Fitting a nanobody to a SiaC family protein

How does a binder grip a mostly helical surface where acidic side chains sit among greasy and aromatic ones? It has to cover the nonpolar parts without stranding a carboxylate, which needs water or a polar partner. This site belongs to a SiaC family regulatory phosphoprotein domain-containing protein from Cytophagales. Every structure and binding outcome here comes from computation, with nothing measured.

Target sequence: MKSLIITQEKYTPYISFNTDTNIFDIAGESYSEDAFVFYQALLKWLSDYLKVNQRPITLNFRLLYFNTSSSQAIFHILEMLEDYAERENVDVQVNWYAKPNDSSMMEDGLYYQDNFDALSFNMQAL

Starting nanobody: QVQLVESGGGLVQAGGSLRLSCAASGSTSSIYFMGWYRQAPGKQRDFLAVISRKGNGAYADSVKGRFTISRDNAKNTAYLQMNSLKVEDTAVYYCAAKLPYDFDTYYWGQGTQVTVSS

A model of the two together, with the target as the first chain:
């Protein structure tokens, strides 16, 4: 499958899911009121890719901000990756980047870390 | 309603150690995060550390490697172990408690003074 590349826009983040390296990046800000519309294509692409891929995946979150509807989409992405990690018995790493003094972004990362035991979920300094 | 009470503050020499405690009471089952902040005179309140209900923690760069947050869920208590204290660590230290999806709901303690002398 081809890599998924989505250019950053005013309310939506940059997406780079590289199928050659299996290094996936989500960066910028995610605060569209219609986050479902934005993430629908990403979620479909990821669902299709995870059916034909058996290699380890690294997902990097470099978000400065995200809203509640984006939070739900992120949770769904992580559910799909956790199912993949268990099903294929492969390492899936998630790196959650937060600025050192951004307690809210750190808390969000810790909440996801707590909910996804089969992922190698790492808190990282931005 | 949640009430937070900090204890363990005091005077300590630079290079020394101090352990702060934060006891939570009331509707404590709603607490997911417990955290520590500090405020020096004339400065904004600074984030130091946060710990989730499952015990995963994160730290501000200024205290990483020197401070350790922990919690005892049976006692509804969070702790901040402060090692290698510096004069610039002098501040009022505040405990905070938070819900996982409510960015505006903070429960704060009254604060405890920590003074580090050279």
């Amino acid at each position: 499958m081809k890599s998924l590349i989505i250019t950053q826009e005013k309310y939506t983040p940059y997406i780079s899911f590289n199928t050659d390296t299996n290094i996936f990046d989500i960066a910028g800000e995610s605060y569209s009121e219609d986050a479902f519309v934005f993430y629908q294509a990403l979620l479909k692409w990821l669902s299709d890719y995870l059916k034909v891929n058996q290699r380890p995946i690294t997902l990097n979150f470099r978000l400065l901000y995200f809203n509640t509807s984006s939070s739900q989409a992120i949770f769904h992405i992580l559910e799909m990756l956790e199912d993949y990690a268990e099903r294929e018995n492969v390492d899936v790493q998630v790196n959650w980047y937060a600025k050192p003094n951004d307690s809210s972004m750190m808390e969000d990362g810790l909440y996801y870390q707590d909910n996804f035991d089969a992922l190698s979920f790492n808190m990282q300094a931005l | 309603q949640v009430q937070l009470v900090e204890s363990g503050g005091g005077l300590v020499q630079a290079g020394g150690s101090l352990r702060l405690s934060c006891a939570a009471s009331g509707s404590t089952s709603s607490i997911y995060f417990m955290g520590w902040y500090r405020q020096a005179p004339g400065k904004q309140r600074d984030f130091l550390a946060v710990i989730s209900r499952k015990g995963n923690g994160a730290y501000a760069d200024s205290v990483k490697g020197r401070f350790t947050i922990s919690r005892d869920n049976a006692k509804n208590t969070a702790y901040l172990q402060m090692n290698s204290l510096k004069v610039e660590d002098t501040a009022v230290y505040y405990c905070a408690a938070k819900l996982p999806y409510d960015f505006d709901t903070y429960y704060w303690g009254q604060g405890t003074q920590v003074t580090v002398s050279s």

Residues are numbered sequentially along each chain, not by an antibody scheme. Swaps are always in the binder, and each round is compared with the current lead, initially this starting nanobody.

What is Ser52 to Lys likely to do to binding? Likely diminish it greatly. In CDR2, the second binding loop, Ser52 hydrogen-bonds to the target's Asp114. Lysine could in principle pair with that acid, but the variant has no dependable modelled placement. The position may be too cramped for a long side chain.

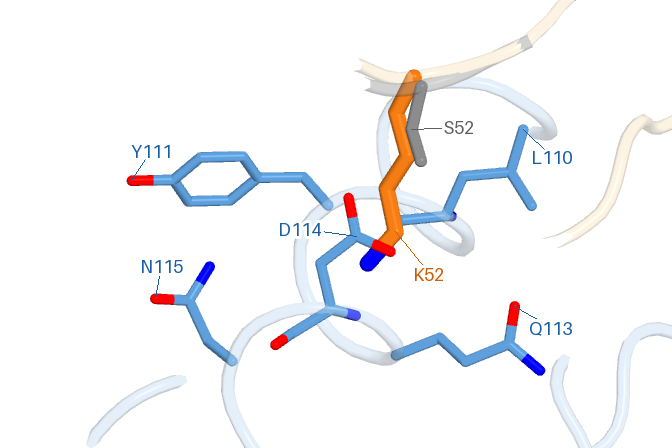
Ser52 to Lys, overlaid on the earlier pose near the target's Asp114, with the old side chain gray, the new one orange and target residues blue. Dashes in these pictures mark polar contacts in a single prediction; the discussion ignores those that don't recur across predictions.

Should you expect Phe33 to Tyr to boost binding? No, expect a decline. This CDR1 ring lies against the target's Glu107, Leu110 and Tyr111. Tyrosine keeps only Glu107, adding a hydrogen bond to its backbone. The binder's Ala58 reaches the target's Leu110, but binder residues Tyr32 and Val50 lose packing, so accommodating the hydroxyl seems to cost more than it earns.

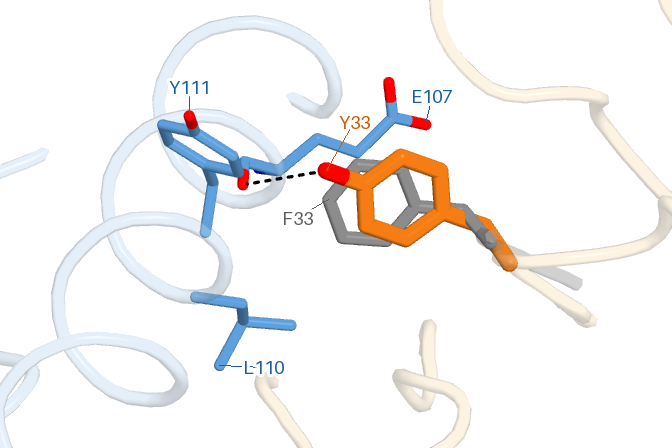
Phe33 to Tyr beside the target's Glu107, Leu110 and Tyr111.

Is Ser52 to Lys with Asn56 to Trp likely to be harmful to binding? Yes, likely very harmful. Both original CDR2 residues hydrogen-bond to the target's Asp114, and the variant's position is uncertain. Lys52 does as badly alone, so this says little about tryptophan.

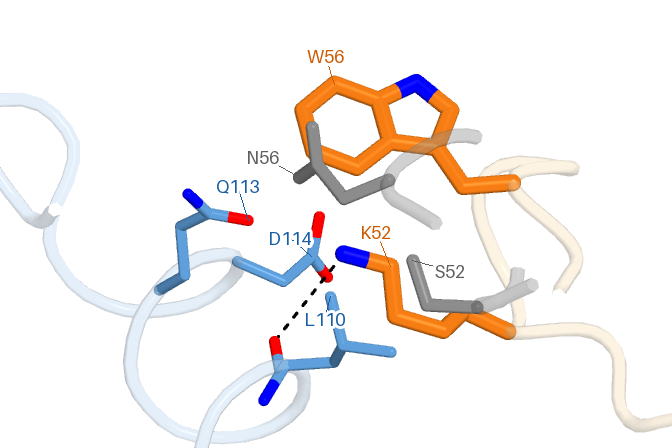
Ser52 to Lys and Asn56 to Trp, with the target's Leu110, Gln113 and Asp114.

What does Ala58 to Tyr probably do to binding? It probably weakens it. Ala58, in CDR2, rests on the target's Met106, and tyrosine reaches Met123 too. However, the binder's Phe47, Val50 and Asp61 lose the target's Ser103, Glu107 and Pro100, respectively. The larger ring may prop the surfaces apart.

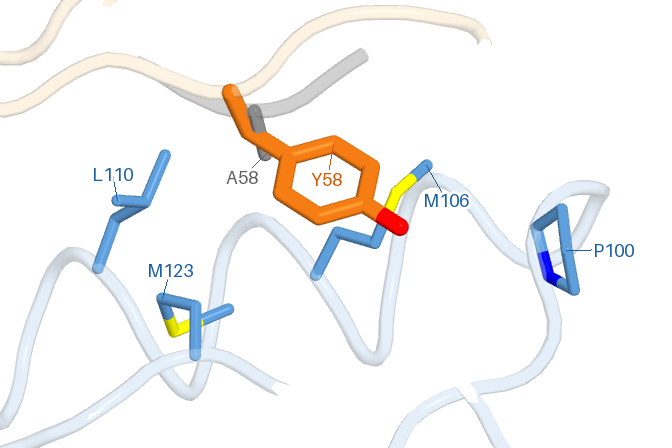
Ala58 to Tyr near the target's Met106 and Met123.

Should Ser52 to Gln improve binding? No, expect a steep decline. Glutamine could donate a hydrogen bond to the target's Asp114 as serine does, yet no reliable complex emerges. Since neutral glutamine fares like lysine, length looks a likelier problem than charge.

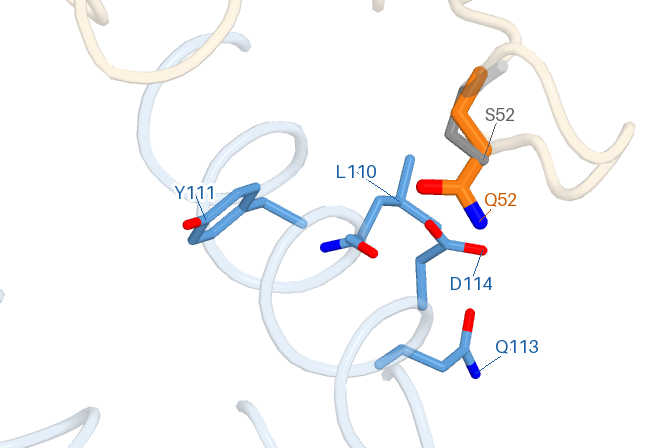
Ser52 to Gln near the target's Gln113 and Asp114.

Is Phe33 to Pro likely to hurt binding? Yes, likely severely. Proline removes the aromatic surface covering the target's Glu107, Leu110 and Tyr111, and it constrains the backbone. Either could explain why the binder finds no convincing position.

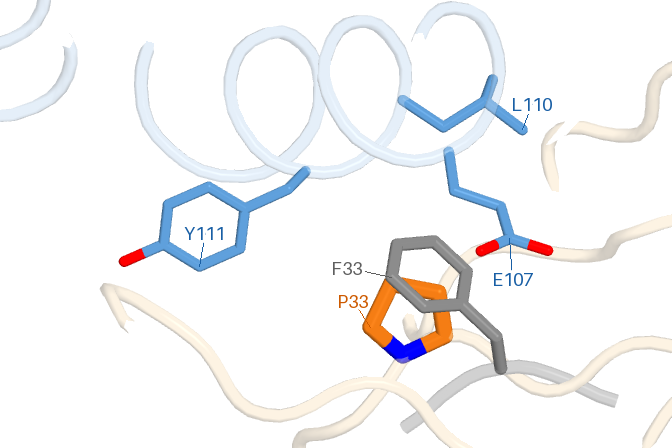
Phe33 to Pro facing the target's Glu107, Leu110 and Tyr111.

What is Gly57 to Ile likely to do to binding? Likely nothing. Both residues merely graze the target's Leu110 from CDR2, so the added hydrocarbon apparently finds little to cover. The lead remains the starting design.

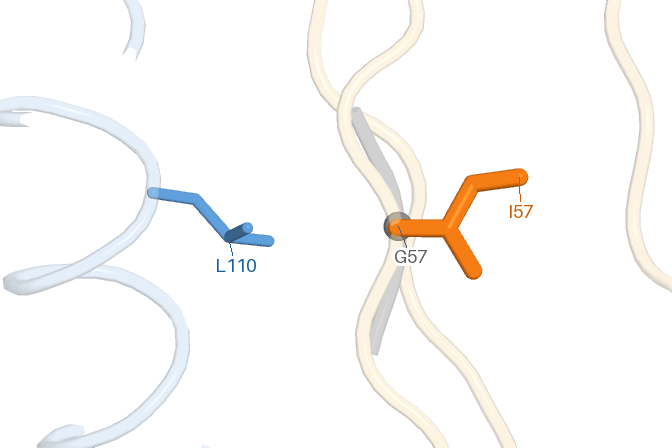
Gly57 to Ile near the target's Leu110.

Should you expect Asn56 to Tyr to boost binding? Yes, a boost is likely. Asparagine sits against the target's Gln113 and hydrogen-bonds to Asp114. Tyrosine gives up that bond but lies against both residues, and its broad face may more than compensate. Tyr56 joins the current lead.

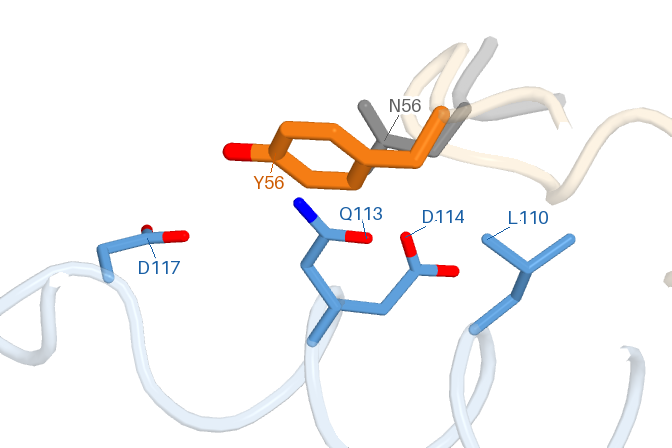
Asn56 to Tyr beside the target's Gln113 and Asp114.

Is Tyr106 to Arg likely to be harmful to binding? No, likely beneficial. In CDR3, the tyrosine only brushes the target's Ser103. Arginine hydrogen-bonds to that serine and forms a salt bridge with the target's Glu107, plausibly because it combines reach with positive charge. Arg106 is carried forward.

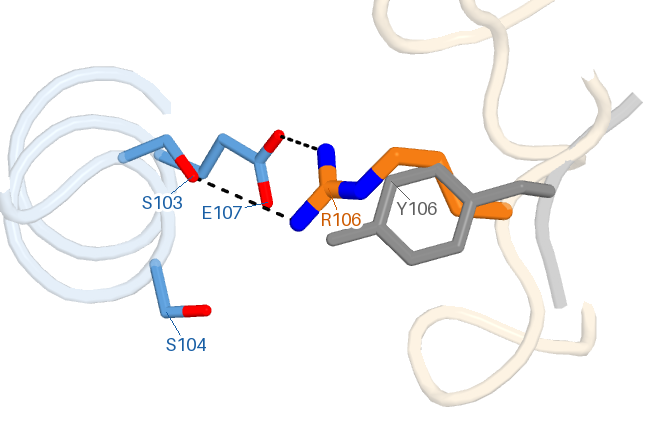
Tyr106 to Arg with the target's Ser103, Ser104 and Glu107.

What is Lys54 to Gly with Leu99 to Gly likely to do to binding? Likely enhance it. In the current lead, Lys54 of CDR2 leans on the target's Asp114, hydrogen-bonds to its backbone and forms a salt bridge with Asp117. Glycine retains just a hydrogen bond to Asp114, made through its own backbone. Position 99, in CDR3, has no lasting target contact either way.

Elsewhere, the binder's Pro100 settles on the target's Tyr111 as the binder's Phe103 leaves it. The binder's Lys98 loses its packing and salt bridge with the target's Glu107, and the binder's Asp102 approaches the target's Asp108, an acid facing an acid. These contacts do not readily explain the gain. The glycines may let the loops settle differently, but neither can be credited alone. Both enter the lead.

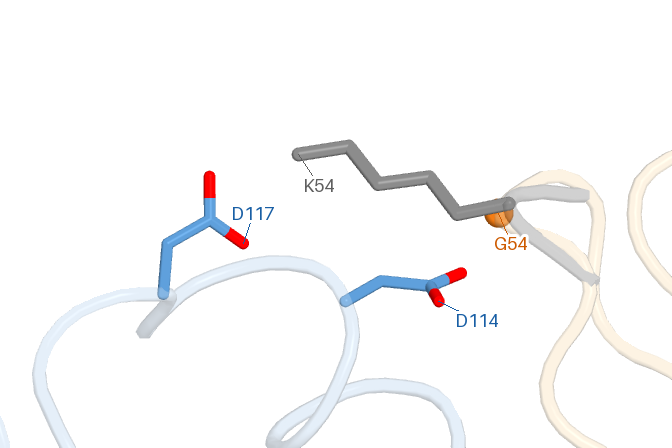
Lys54 to Gly near the target's Asp114 and Asp117.

Should Asp102 to Ser strengthen binding? No, expect little change. Serine removes the like-charge approach between CDR3 and the target's Asp108 but forms no stable contact of its own. Any repulsion there seems mild, and the lead keeps Asp102.

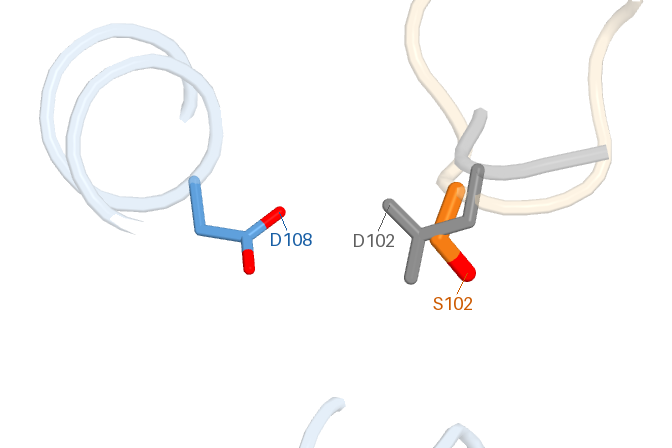
Asp102 to Ser near the target's Asp108.

Is Tyr56 to Gln with Ala58 to Ile likely to harm binding? Yes, likely a great deal. Glutamine holds the target's Gln113 but loses Asp114, while isoleucine adds the target's Met123 to Met106. The binder's Phe47 and Asp61 again lose the target's Ser103 and Pro100. This echoes Tyr58 and suggests crowding, though the two swaps cannot be separated.

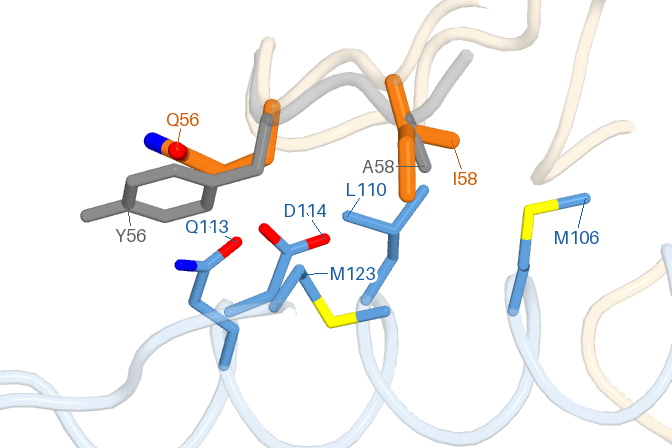
Tyr56 to Gln and Ala58 to Ile, with the target's Met106, Gln113, Asp114 and Met123.

What is Gly54 to Val likely to do to binding? Likely diminish it. Valine presses on the target's Asp114 in place of glycine's backbone hydrogen bond, and the binder's Tyr56 loses its contact with that acid. A branched, greasy side chain seems a poor partner here.

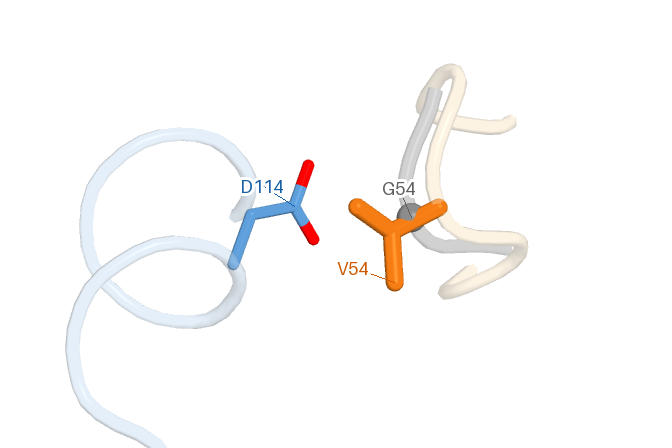
Gly54 to Val beside the target's Asp114.

Should you expect Phe33 to Arg to boost binding? No, expect a large drop. In the current lead, the ring rests on the target's Glu107, which arginine could complement in charge. Yet the model cannot place this variant with confidence, suggesting that opposite charge is no substitute for the ring's fit.

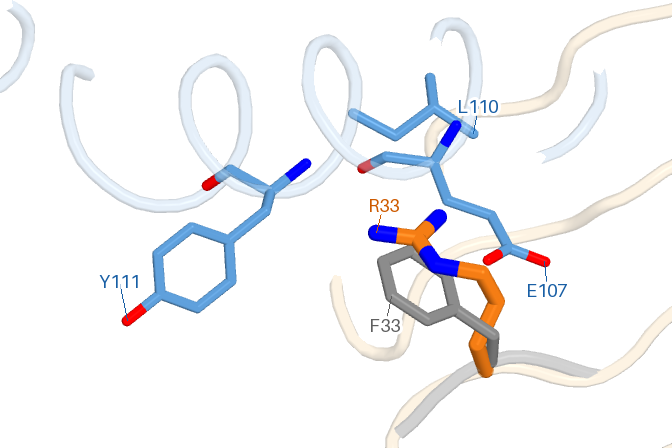
Phe33 to Arg, overlaid on the earlier pose near the target's Glu107, Leu110 and Tyr111.

Is Phe33 to Gly likely to damage binding? Yes, likely badly. Glycine leaves no side chain to meet the target's Glu107, and no trustworthy arrangement appears. The space probably needs filling.

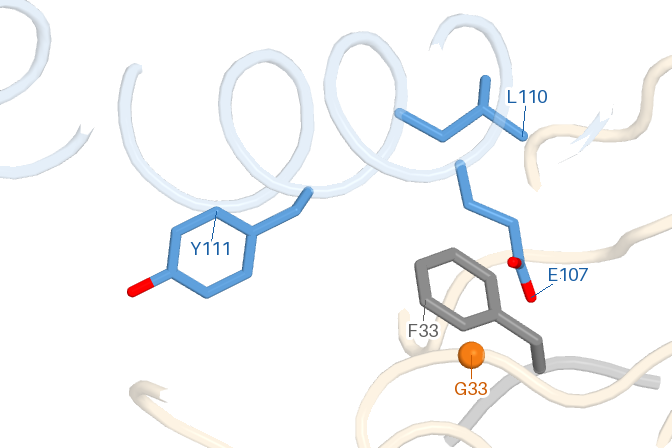
Phe33 to Gly facing the target's Glu107, Leu110 and Tyr111.

What is Phe33 to Asp with Tyr56 to Lys likely to do to binding? Likely weaken it sharply. The binder loses the rings lying on the target's Glu107 and on Gln113 and Asp114, and its placement becomes uncertain. An acid near Glu107 is a reasonable suspect, but neither swap is tested alone.

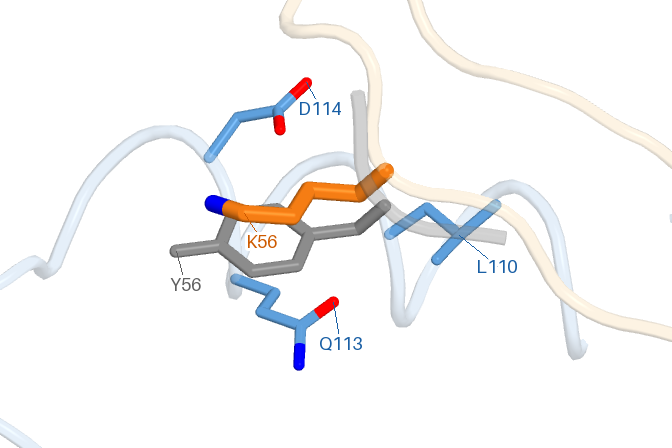
Tyr56 to Lys near the target's Leu110, Gln113 and Asp114.

Should Tyr56 to Asn boost binding? No, expect essentially no change. Asparagine keeps the contact with the target's Gln113 and trades packing on Asp114 for the original hydrogen bond. Tyrosine's earlier advantage is absent here, so its value may depend on the swaps made since. The lead keeps Tyr56.

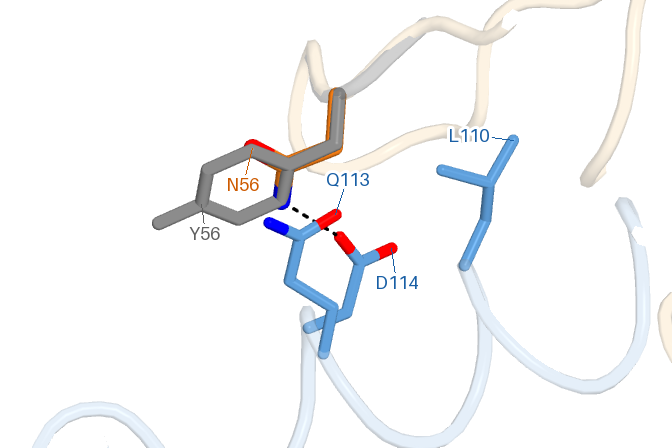
Tyr56 to Asn beside the target's Gln113 and Asp114.

The best design overall combines Lys54 to Gly, Asn56 to Tyr, Leu99 to Gly and Tyr106 to Arg. It is predicted to bind far better than the start, with a confidently modelled interface.

Final nanobody: QVQLVESGGGLVQAGGSLRLSCAASGSTSSIYFMGWYRQAPGKQRDFLAVISRGGYGAYADSVKGRFTISRDNAKNTAYLQMNSLKVEDTAVYYCAAKGPYDFDTRYWGQGTQVTVSS

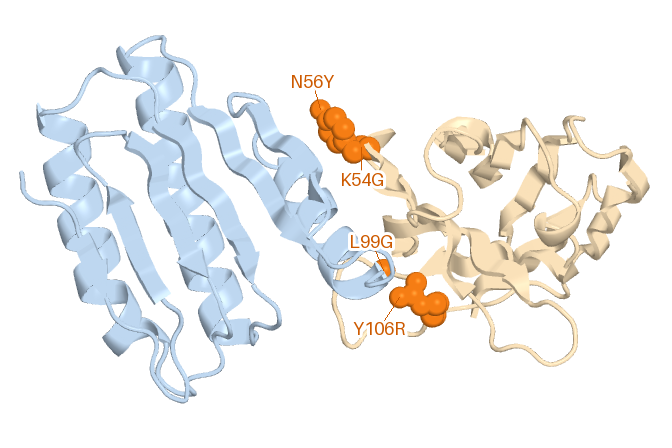
The whole final complex, with the target pale blue, the binder pale orange and side chains that differ from the start shown as orange spheres.

For this target, the predictions favor a binder built around the target's Asp114 and Glu107. Asp114 takes hydrogen bonds from the binder's Tyr32, the small Ser52 and the backbone of Gly54, a glycine favored in company with Gly99. Either tyrosine or asparagine serves at binder position 56, against the target's Gln113 and Asp114. Glu107 suits packing from the binder's Phe33 and Val50, with positive charge supplied by Arg106.

Around that core, the binder's Tyr32 and Pro100 cover the target's Tyr111, while Phe47 and a small Ala58 meet the target's Met106. Binder positions 57 and 102 tolerate the swaps tried. The predictions argue against replacing Phe33, lengthening position 52, adding bulk at 58 or putting valine at 54. Even on this acidic surface, they favor a positive side chain only where it appears to fit.